# Fitting a minibinder to a Paenibacillus LytTR regulator

A tyrosine on a β-strand is the landmark of this site on the target, a LytTR family transcriptional regulator from Paenibacillus. The starting design, a 63-residue minibinder, gathered around its ring. All structures and outcomes described here were predicted by computation, and none was checked by experiment.

Target sequence: MSISVYCVRMDPVDNQVVCKNLDILNEVLFMGVTSRPVKKGVKAQYPPGIPMFVTAEATYFQLHSVESYQRMLLPHGFDLFHSSYLVNVPLVDRIEIGRYGNDAYFKGGGSIHVPVSRPKTEEYRQSCY

Starting binder: QNYKELFKGKEVIITRKELFILQEFFEAFEKNDEKKINKLYKKYKKQGMDEKIYYLAKYLVEQ

A model of the two together, with the target as the first chain:
């Protein structure tokens, strides 16, 4: 099963904004939210407050609301590991227990990780170190 | 309306400035705000906007 969505990909090497189809269920490690620039006068590189789809190869965004995608993806194996991180659970490799917090890592995702709340860490104990 | 063929299954490249224009049109299309859509179109066409941005916003809303 697949969910194909036309998304906006930013190529950090070319400083170009690429738009293409993304296979959400098979490629997205987690969905986050784009941040607003913190410092006054710093120009945003992309619109804040929109869904951010992180894959092993690149980051993509969609202009529909974060809430809309949370509602769409929760039934398809995604779960909130933290307030701002909707994680594709089948793609989680492990959860590392640390002194200052717990982090989920992904199959084929290298150093890409997201924080995991205490309740979610306990829920997924079998994936913990 | 064959504009969808410009995007379905194809890679389209835009500038960062065009991304923000795209967001404005997207919000207007999502709300069905015809007056705002027409105002934005007139404004950005005068600034040299590529027509693909208008159609891309329409395409994205329909996703």
């Amino acid at each position: 099963m697949s969910i194909s969505v036309y998304c906006v990909r930013m190529d950090p090497v070319d400083n170009q904004v690429v738009c293409k189809n993304l296979d959400i269920l098979n490629e997205v490690l987690f969905m986050g939210v784009t941040s607003r620039p913190v410092k006054k006068g710093v120009k945003a590189q992309y619109p804040p407050g929109i869904p951010m789809f992180v894959t092993a190869e690149a980051t993509y965004f969609q202009l529909h609301s974060v809430e809309s995608y949370q509602r769409m993806l929760l039934p398809h194996g995604f779960d909130l590991f933290h307030s701002s991180y909707l994680v594709n659970v089948p793609l989680v490799d492990r959860i590392e227990i640390g002194r200052y917090g717990n982090d989920a890592y992904f199959k084929g995702g290298g150093s890409i990780h997201v924080p995991v709340s205490r309740p979610k860490t306990e829920e997924y104990r079998q994936s913990c170190y | 309306q064959n504009y969808k063929e410009l995007f379905k299954g194809k890679e389209v490249i835009i500038t960062r400035k065009e991304l923000f224009i795209l967001q404005e049109f997207f919000e207007a299309f999502e709300k069905n705000d015809e007056k705002k859509i027409n105002k934005l179109y007139k404004k950005y066409k005068k600034q040299g906007m590529d027509e693909k941005i208008y159609y891309l916003a329409k395409y994205l809303v329909e996703q």

The target's Tyr6 lay against binder Phe7, Leu56, Tyr59, Leu60 and Gln63. Binder Val12 and Ile14 paired backbones with target Cys19 and Val17, while binder helix 2 covered the target loops around Gln45 and Leu63. Each mutant was built on the baseline, the best design up to that point, and compared with it.

## 1. Phe20 to Ile

Once Phe20 became Ile, the predicted interaction persisted essentially unaltered, and the baseline kept Phe. The ring had rested along the target loop from Ala44 to Pro47, where the shorter Ile found no lasting contact. That packing apparently contributed little.

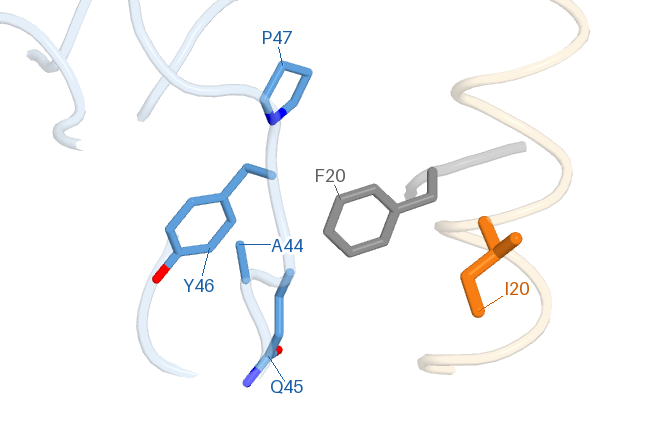
Binder Phe20 (gray) to Ile (orange), with target Ala44, Gln45, Tyr46 and Pro47 in blue. Only one of the repeated predictions is pictured each time, with dashes for its possible hydrogen bonds; the text goes by what most predictions agree on, which may be fewer bonds.

## 2. Arg16 to Glu

The Arg16 to Glu mutant's predicted affinity increased, making it the baseline. At the start of helix 2, Glu traded Arg's contact with target Met10 for Pro12 and still hydrogen-bonded to target Asn15 and Gln45. Binder Gln23 gained a hydrogen bond to the Gln45 backbone, so the helix may have settled better without the bulky guanidinium.

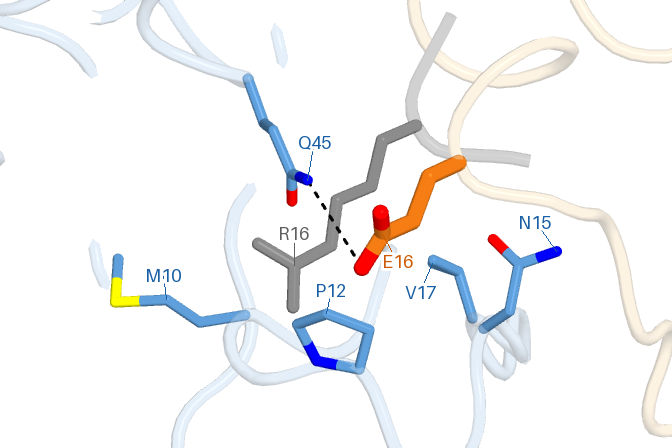
Arg16 to Glu, with target Met10, Pro12, Asn15 and Gln45.

## 3. Phe20 to Trp

Next to the baseline, the Phe20 to Trp mutant was predicted to bind about equally well, and it was not kept. Both rings lay against target Lys43, Ala44 and Gln45, so the larger indole found no new partner.

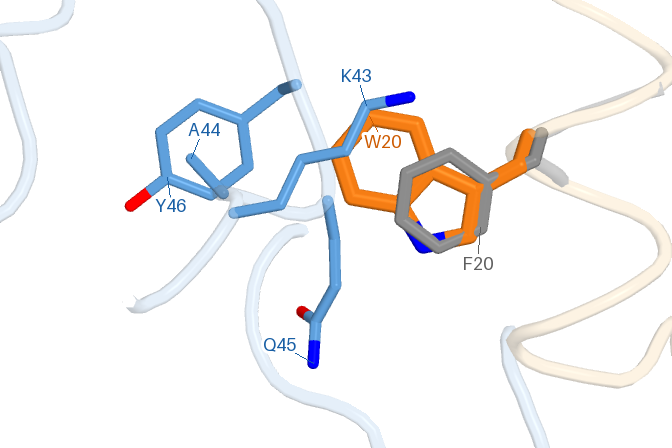
Phe20 to Trp, with target Lys43 through Tyr46.

## 4. Glu30 to Asp and Leu60 to Ala

Computed affinity after Glu30 to Asp and Leu60 to Ala stood far below the baseline's, and the binder could not be placed reliably. Glu30 had only grazed target His64, whereas Leu60, on helix 4, had pressed against target Tyr6. Losing that hydrophobic bulk seemed the likelier cause.

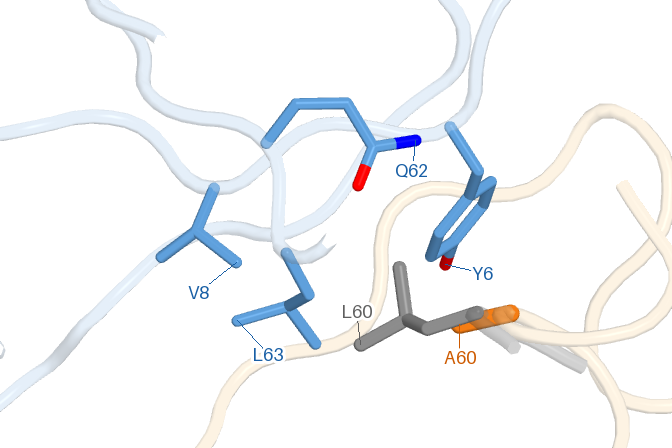
Leu60 to Ala, with target Tyr6, Val8, Gln62 and Leu63.

## 5. Leu56 to Arg

Once Leu56 to Arg was introduced, the modelled interaction weakened sharply, leaving no trustworthy binding geometry. Leu56 had met target Tyr6 from helix 4, and a long, charged side chain was probably a poor substitute in that nonpolar cluster.

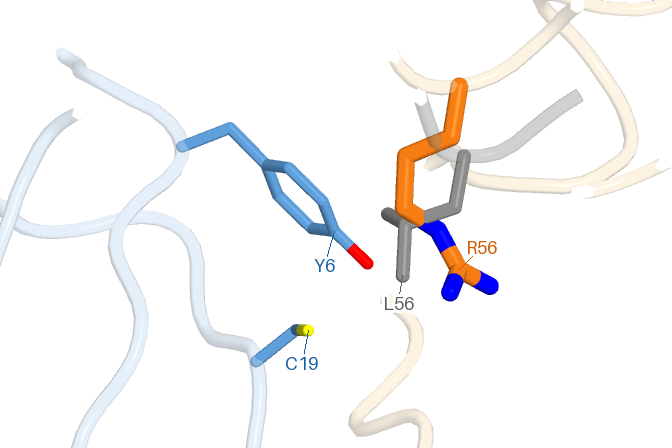
Leu56 to Arg, with target Tyr6 and Cys19.

## 6. Lys17 to Glu and Leu60 to Phe

With Lys17 to Glu and Leu60 to Phe, predicted affinity increased, and both entered the baseline. Phe kept Leu's contact with target Tyr6 and its backbone bond to His64, while also reaching target Cys7, Val8, Cys19 and Leu63. Binder position 17 made no stable contact either way. Fuller packing by the ring was the natural explanation, although a charge effect from Glu17 could not be excluded.

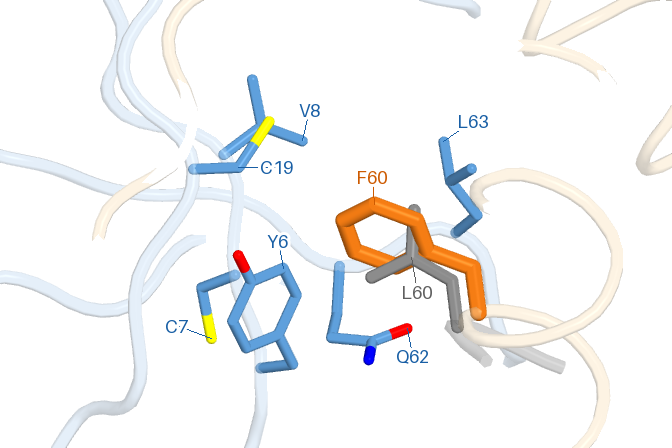
Leu60 to Phe, with target Tyr6, Cys7, Val8, Cys19 and Leu63.

## 7. Lys10 to Pro and Phe60 to Tyr

Compared with the baseline, the mutant carrying Lys10 to Pro and Phe60 to Tyr was expected to bind far worse. Proline, which has no amide hydrogen, lost the binder loop's backbone bond to target Tyr6, and neighbouring Gly9 let go of target Asn21. Tyr60 hydrogen-bonded to the backbone of target Phe61 but left Cys7 and Cys19. Either change could have been responsible.

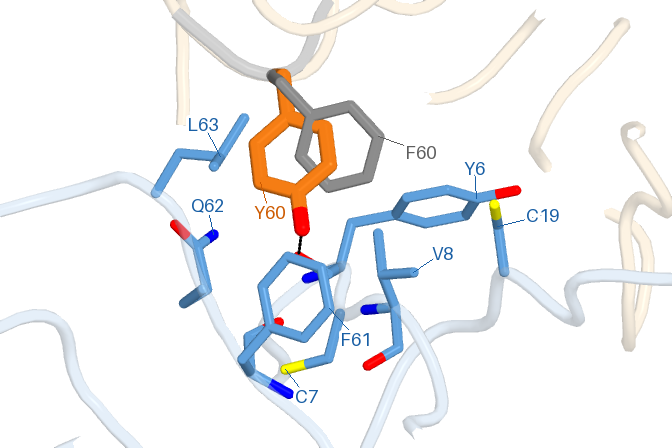
Phe60 to Tyr, with target Tyr6, Cys7, Cys19 and Phe61.

## 8. Phe7 to Ile and Gly9 to Ser

After Phe7 to Ile and Gly9 to Ser, predicted affinity fell below the baseline's. Ile7, on helix 1, engaged target Tyr6 more firmly than Phe had, while the backbone bond to target Asn21 passed from binder position 9 to Lys8. The loop may have needed glycine's flexibility, but the contacts alone did not explain the loss.

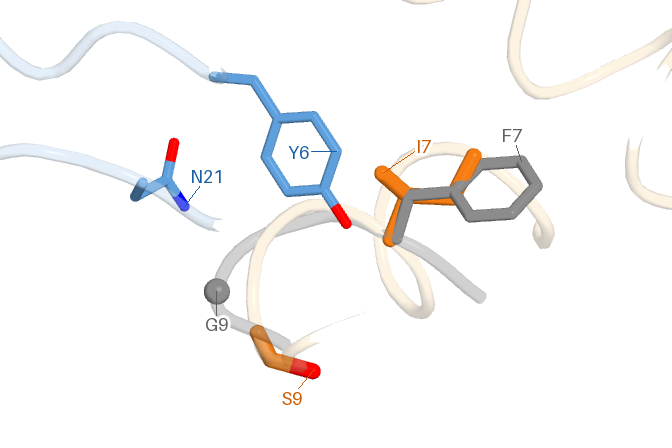
Phe7 to Ile and Gly9 to Ser, with target Tyr6 and Asn21.

## 9. Leu19 to Pro and Gln63 to Met

With Leu19 to Pro and Gln63 to Met in place, the computed interaction weakened greatly, and no dependable complex emerged. Leu19 had nestled among target Val8, Val17, Gln45 and Phe61, and the terminal Gln63 had bonded to the backbone of target Tyr6. I suspected the proline, which would both shrink a hydrophobic contact and strain helix 2.

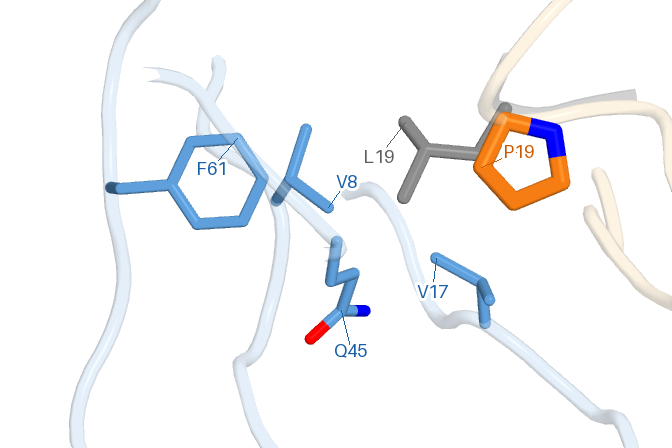
Leu19 to Pro, laid onto the baseline pose, with target Val8, Val17, Gln45 and Phe61.

## 10. Glu16 to Asp and Phe26 to Arg

Predicted affinity decreased for the mutant combining Glu16 to Asp and Phe26 to Arg. The shorter Asp held target Asn15 but lost Pro12. Arg26, on helix 2, retained target Leu63 but not His64, which also lost its bonds to the binder backbone at Phe60 and Val61. Loosening around His64 was plausible as a cause, though neither mutation was tested alone.

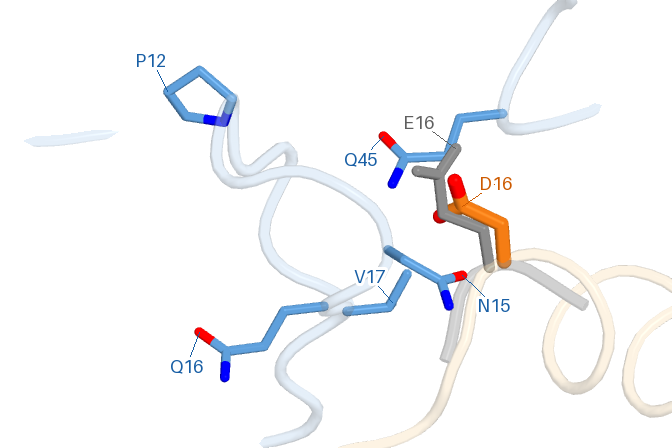
Glu16 to Asp, with target Pro12, Asn15 and Gln45.

## 11. Gln23 to Ile and Val61 to His

Against the baseline, the mutant with Gln23 to Ile and Val61 to His was predicted to bind better, and both were carried forward. On helix 2, Ile gave up Gln's hydrogen bond to target Gln45 and settled against target Tyr46, Pro47 and Leu63. His61 merely brushed target His64, losing Val's backbone bond. The gain probably came from matching a nonpolar side chain to a nonpolar patch, though Ile23 was not isolated.

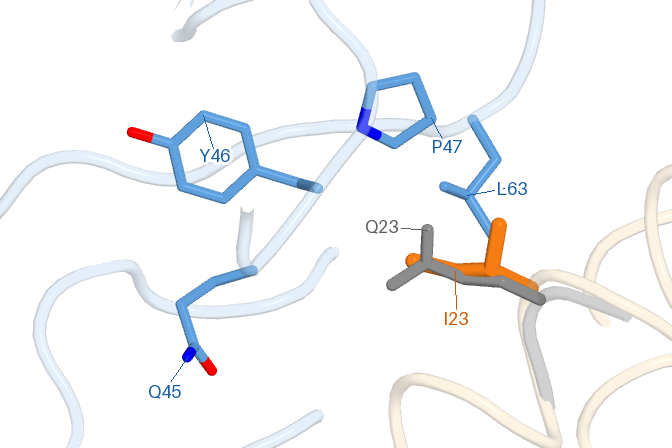
Gln23 to Ile, with target Gln45, Tyr46, Pro47 and Leu63.

## 12. Glu30 to Asp

Modelled affinity after Glu30 to Asp stood about level with the baseline's, and Glu stayed. Shortening this helix 2 side chain removed only a glancing contact with target His64. Although the background differed, this pointed to Leu60 to Ala as the damaging half of mutant 4.

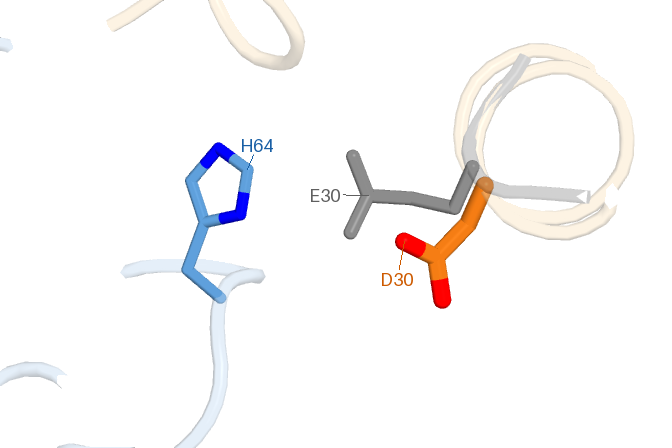
Glu30 to Asp, with target His64.

## 13. Phe26 to Thr and Phe60 to Tyr

Once Phe26 to Thr and Phe60 to Tyr were introduced, the predicted interaction weakened severely. Thr26 no longer reached target His64. Tyr60 bonded to the backbone of target Cys7 and Val8 but left Leu63, and binder Gln63 came away from target Tyr6. Both Tyr60 mutants had fared badly, hinting that burying a hydroxyl cost more than its bonds repaid, but each carried a second mutation.

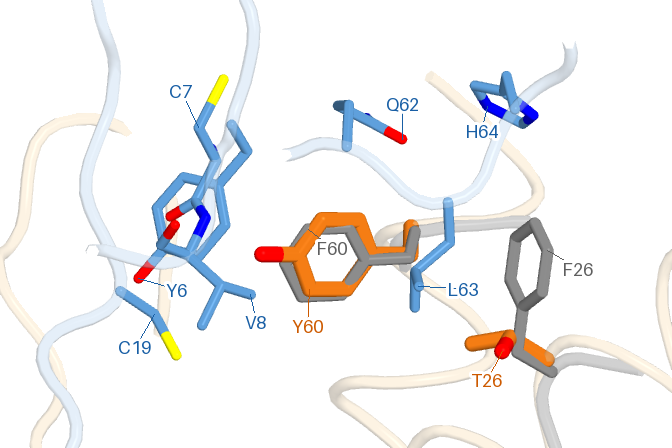
Phe60 to Tyr and Phe26 to Thr, with target Tyr6, Cys7, Val8, Leu63 and His64.

## 14. Ile14 to Tyr and Glu27 to Met

Expected affinity dropped steeply with Ile14 to Tyr and Glu27 to Met, and the binder's position became uncertain. Ile14 had held target Val17 by both backbone and side chain, while Glu27 only skimmed target Pro47. Replacing a β-branched strand residue with a large ring may have upset the pairing.

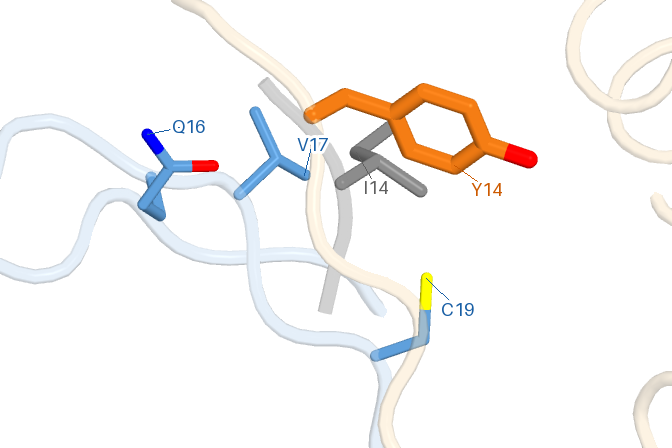
Ile14 to Tyr, with target Gln16, Val17 and Cys19.

## 15. Glu16 to Lys and Gln63 to Met

The mutant with Glu16 to Lys and Gln63 to Met was predicted to bind about as well as the baseline, which was retained. Lys kept target Pro12, Asn15 and Gln45 as partners, and Met stayed against target Val5 and Tyr6 without Gln's hydrogen bond. Tolerance of Lys argued against charge alone explaining Glu's earlier advantage over Arg. Tolerance of Met further implicated the proline in mutant 9.

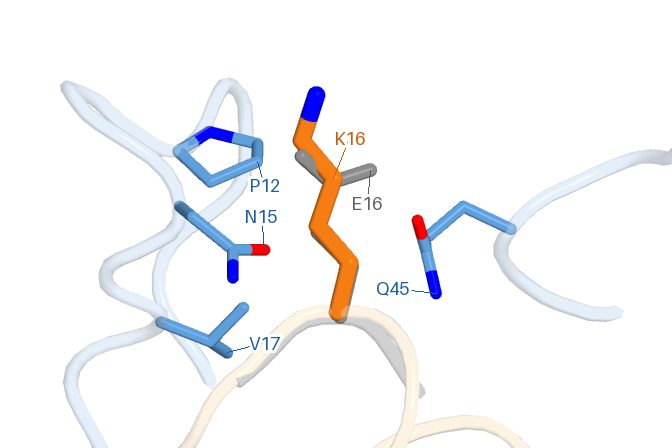
Glu16 to Lys, with target Pro12, Asn15, Val17 and Gln45.

## 16. Phe20 to Trp and His61 to Phe

Computed affinity after Phe20 to Trp and His61 to Phe remained near the baseline's, and neither was adopted. Trp shifted from target Lys43 toward Tyr46 and Pro47, and binder position 61 regained its backbone bond to target His64. Binder Glu11 formed a salt bridge with target Lys20, while binder Glu16 lost its bond to target Gln45. Gains and losses may have cancelled.

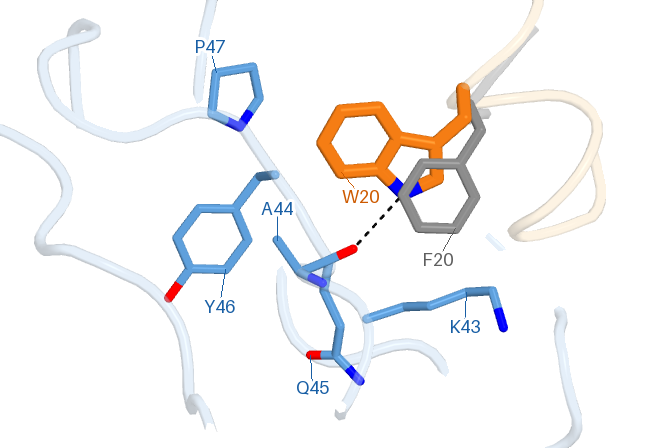
Phe20 to Trp, with target Lys43 through Pro47.

## 17. Thr15 to Glu

When Thr15 became Glu, the modelled interaction weakened. Thr, linking the binder's strand to helix 2, had sat lightly against target Asn15 and Val17. Glu added a hydrogen bond to target Gln16, but packing was lost between binder Ile14 and target Val17, and between binder Glu11 and target Val18. New polar contacts apparently did not make up for a looser strand.

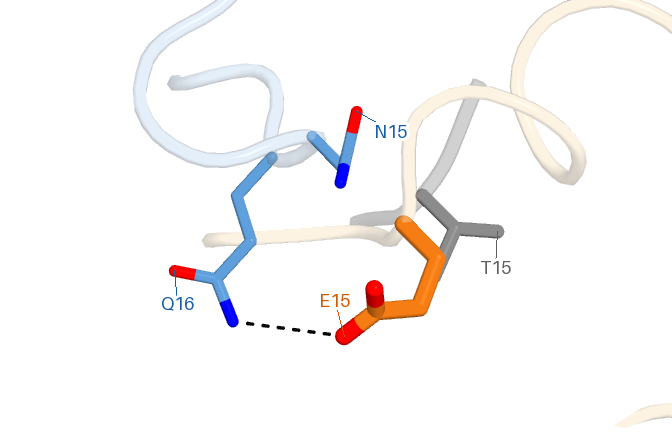
Thr15 to Glu, with target Asn15 and Gln16.

## 18. His61 to Ala

Beside the baseline, the His61 to Ala mutant was expected to bind about equally well, so His remained. Both residues only grazed target His64. The imidazole seemed dispensable, which supported Ile23 as the useful change in mutant 11.

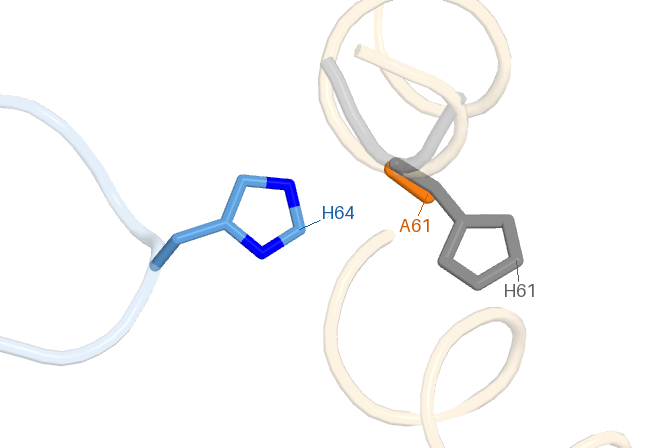
His61 to Ala, with target His64.

## 19. Ile14 to Glu and Leu22 to Trp

Predicted affinity after Ile14 to Glu and Leu22 to Trp stood far below the baseline's, with no reliable arrangement of the complex. Glu put a charge where Ile had covered target Val17. Leu22 had scarcely reached target Leu63, but Trp could have crowded the interface or the binder's own core, so the cause stayed unresolved.

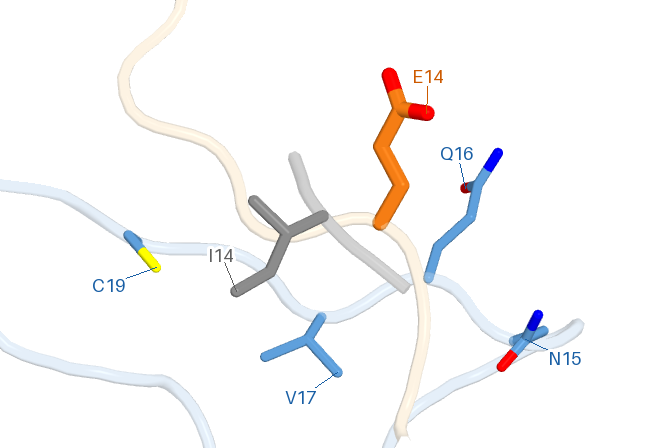
Ile14 to Glu, laid onto the baseline pose, with target Asn15, Gln16, Val17 and Cys19.

## What the target wants from a binder

The best design was mutant 11, carrying Arg16 to Glu, Lys17 to Glu, Gln23 to Ile, Leu60 to Phe and Val61 to His. It was predicted to bind far better than the start, with a confidently modelled interface.

Final binder: QNYKELFKGKEVIITEEELFILIEFFEAFEKNDEKKINKLYKKYKKQGMDEKIYYLAKYFHEQ

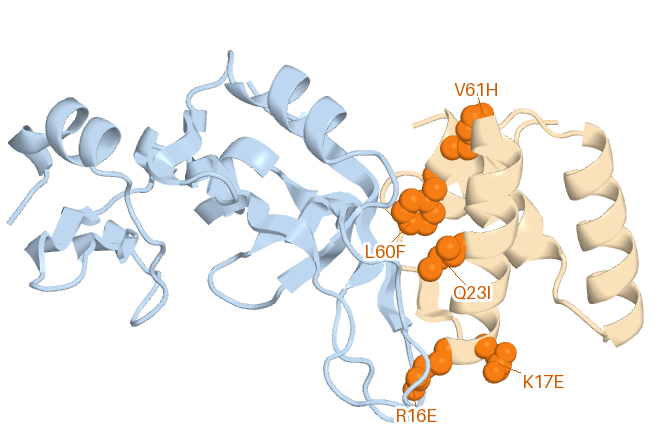
The final complex, with the target pale blue, the binder pale orange and side chains that differ from the start as orange spheres.

The predictions favored a paired strand flanked by hydrophobic packing. On the strand, that meant binder Val12 and Ile14 opposite target Cys19 and Val17, with Gly9, Lys10 and Thr15 preserved nearby. Around target Tyr6, it meant Leu at binder position 56 and a nonpolar ring, Phe, at 60. On helix 2, it meant Leu19 against target Val17 and Phe61, Ile23 against target Tyr46, Pro47 and Leu63, and Phe26 against target Leu63 and His64. Binder position 16 did better with Glu than Arg and appeared to accept Lys, while positions 20, 30, 61 and 63 tolerated substitution.

The clearest things to avoid were Arg at binder position 56 and Glu at 15. Paired mutations also cast suspicion on Ala or Tyr at 60, Tyr or Glu at 14, polar residues at 26 and proline at 10 or 19. In these models, an extra hydrogen bond was generally a poor trade for close nonpolar packing.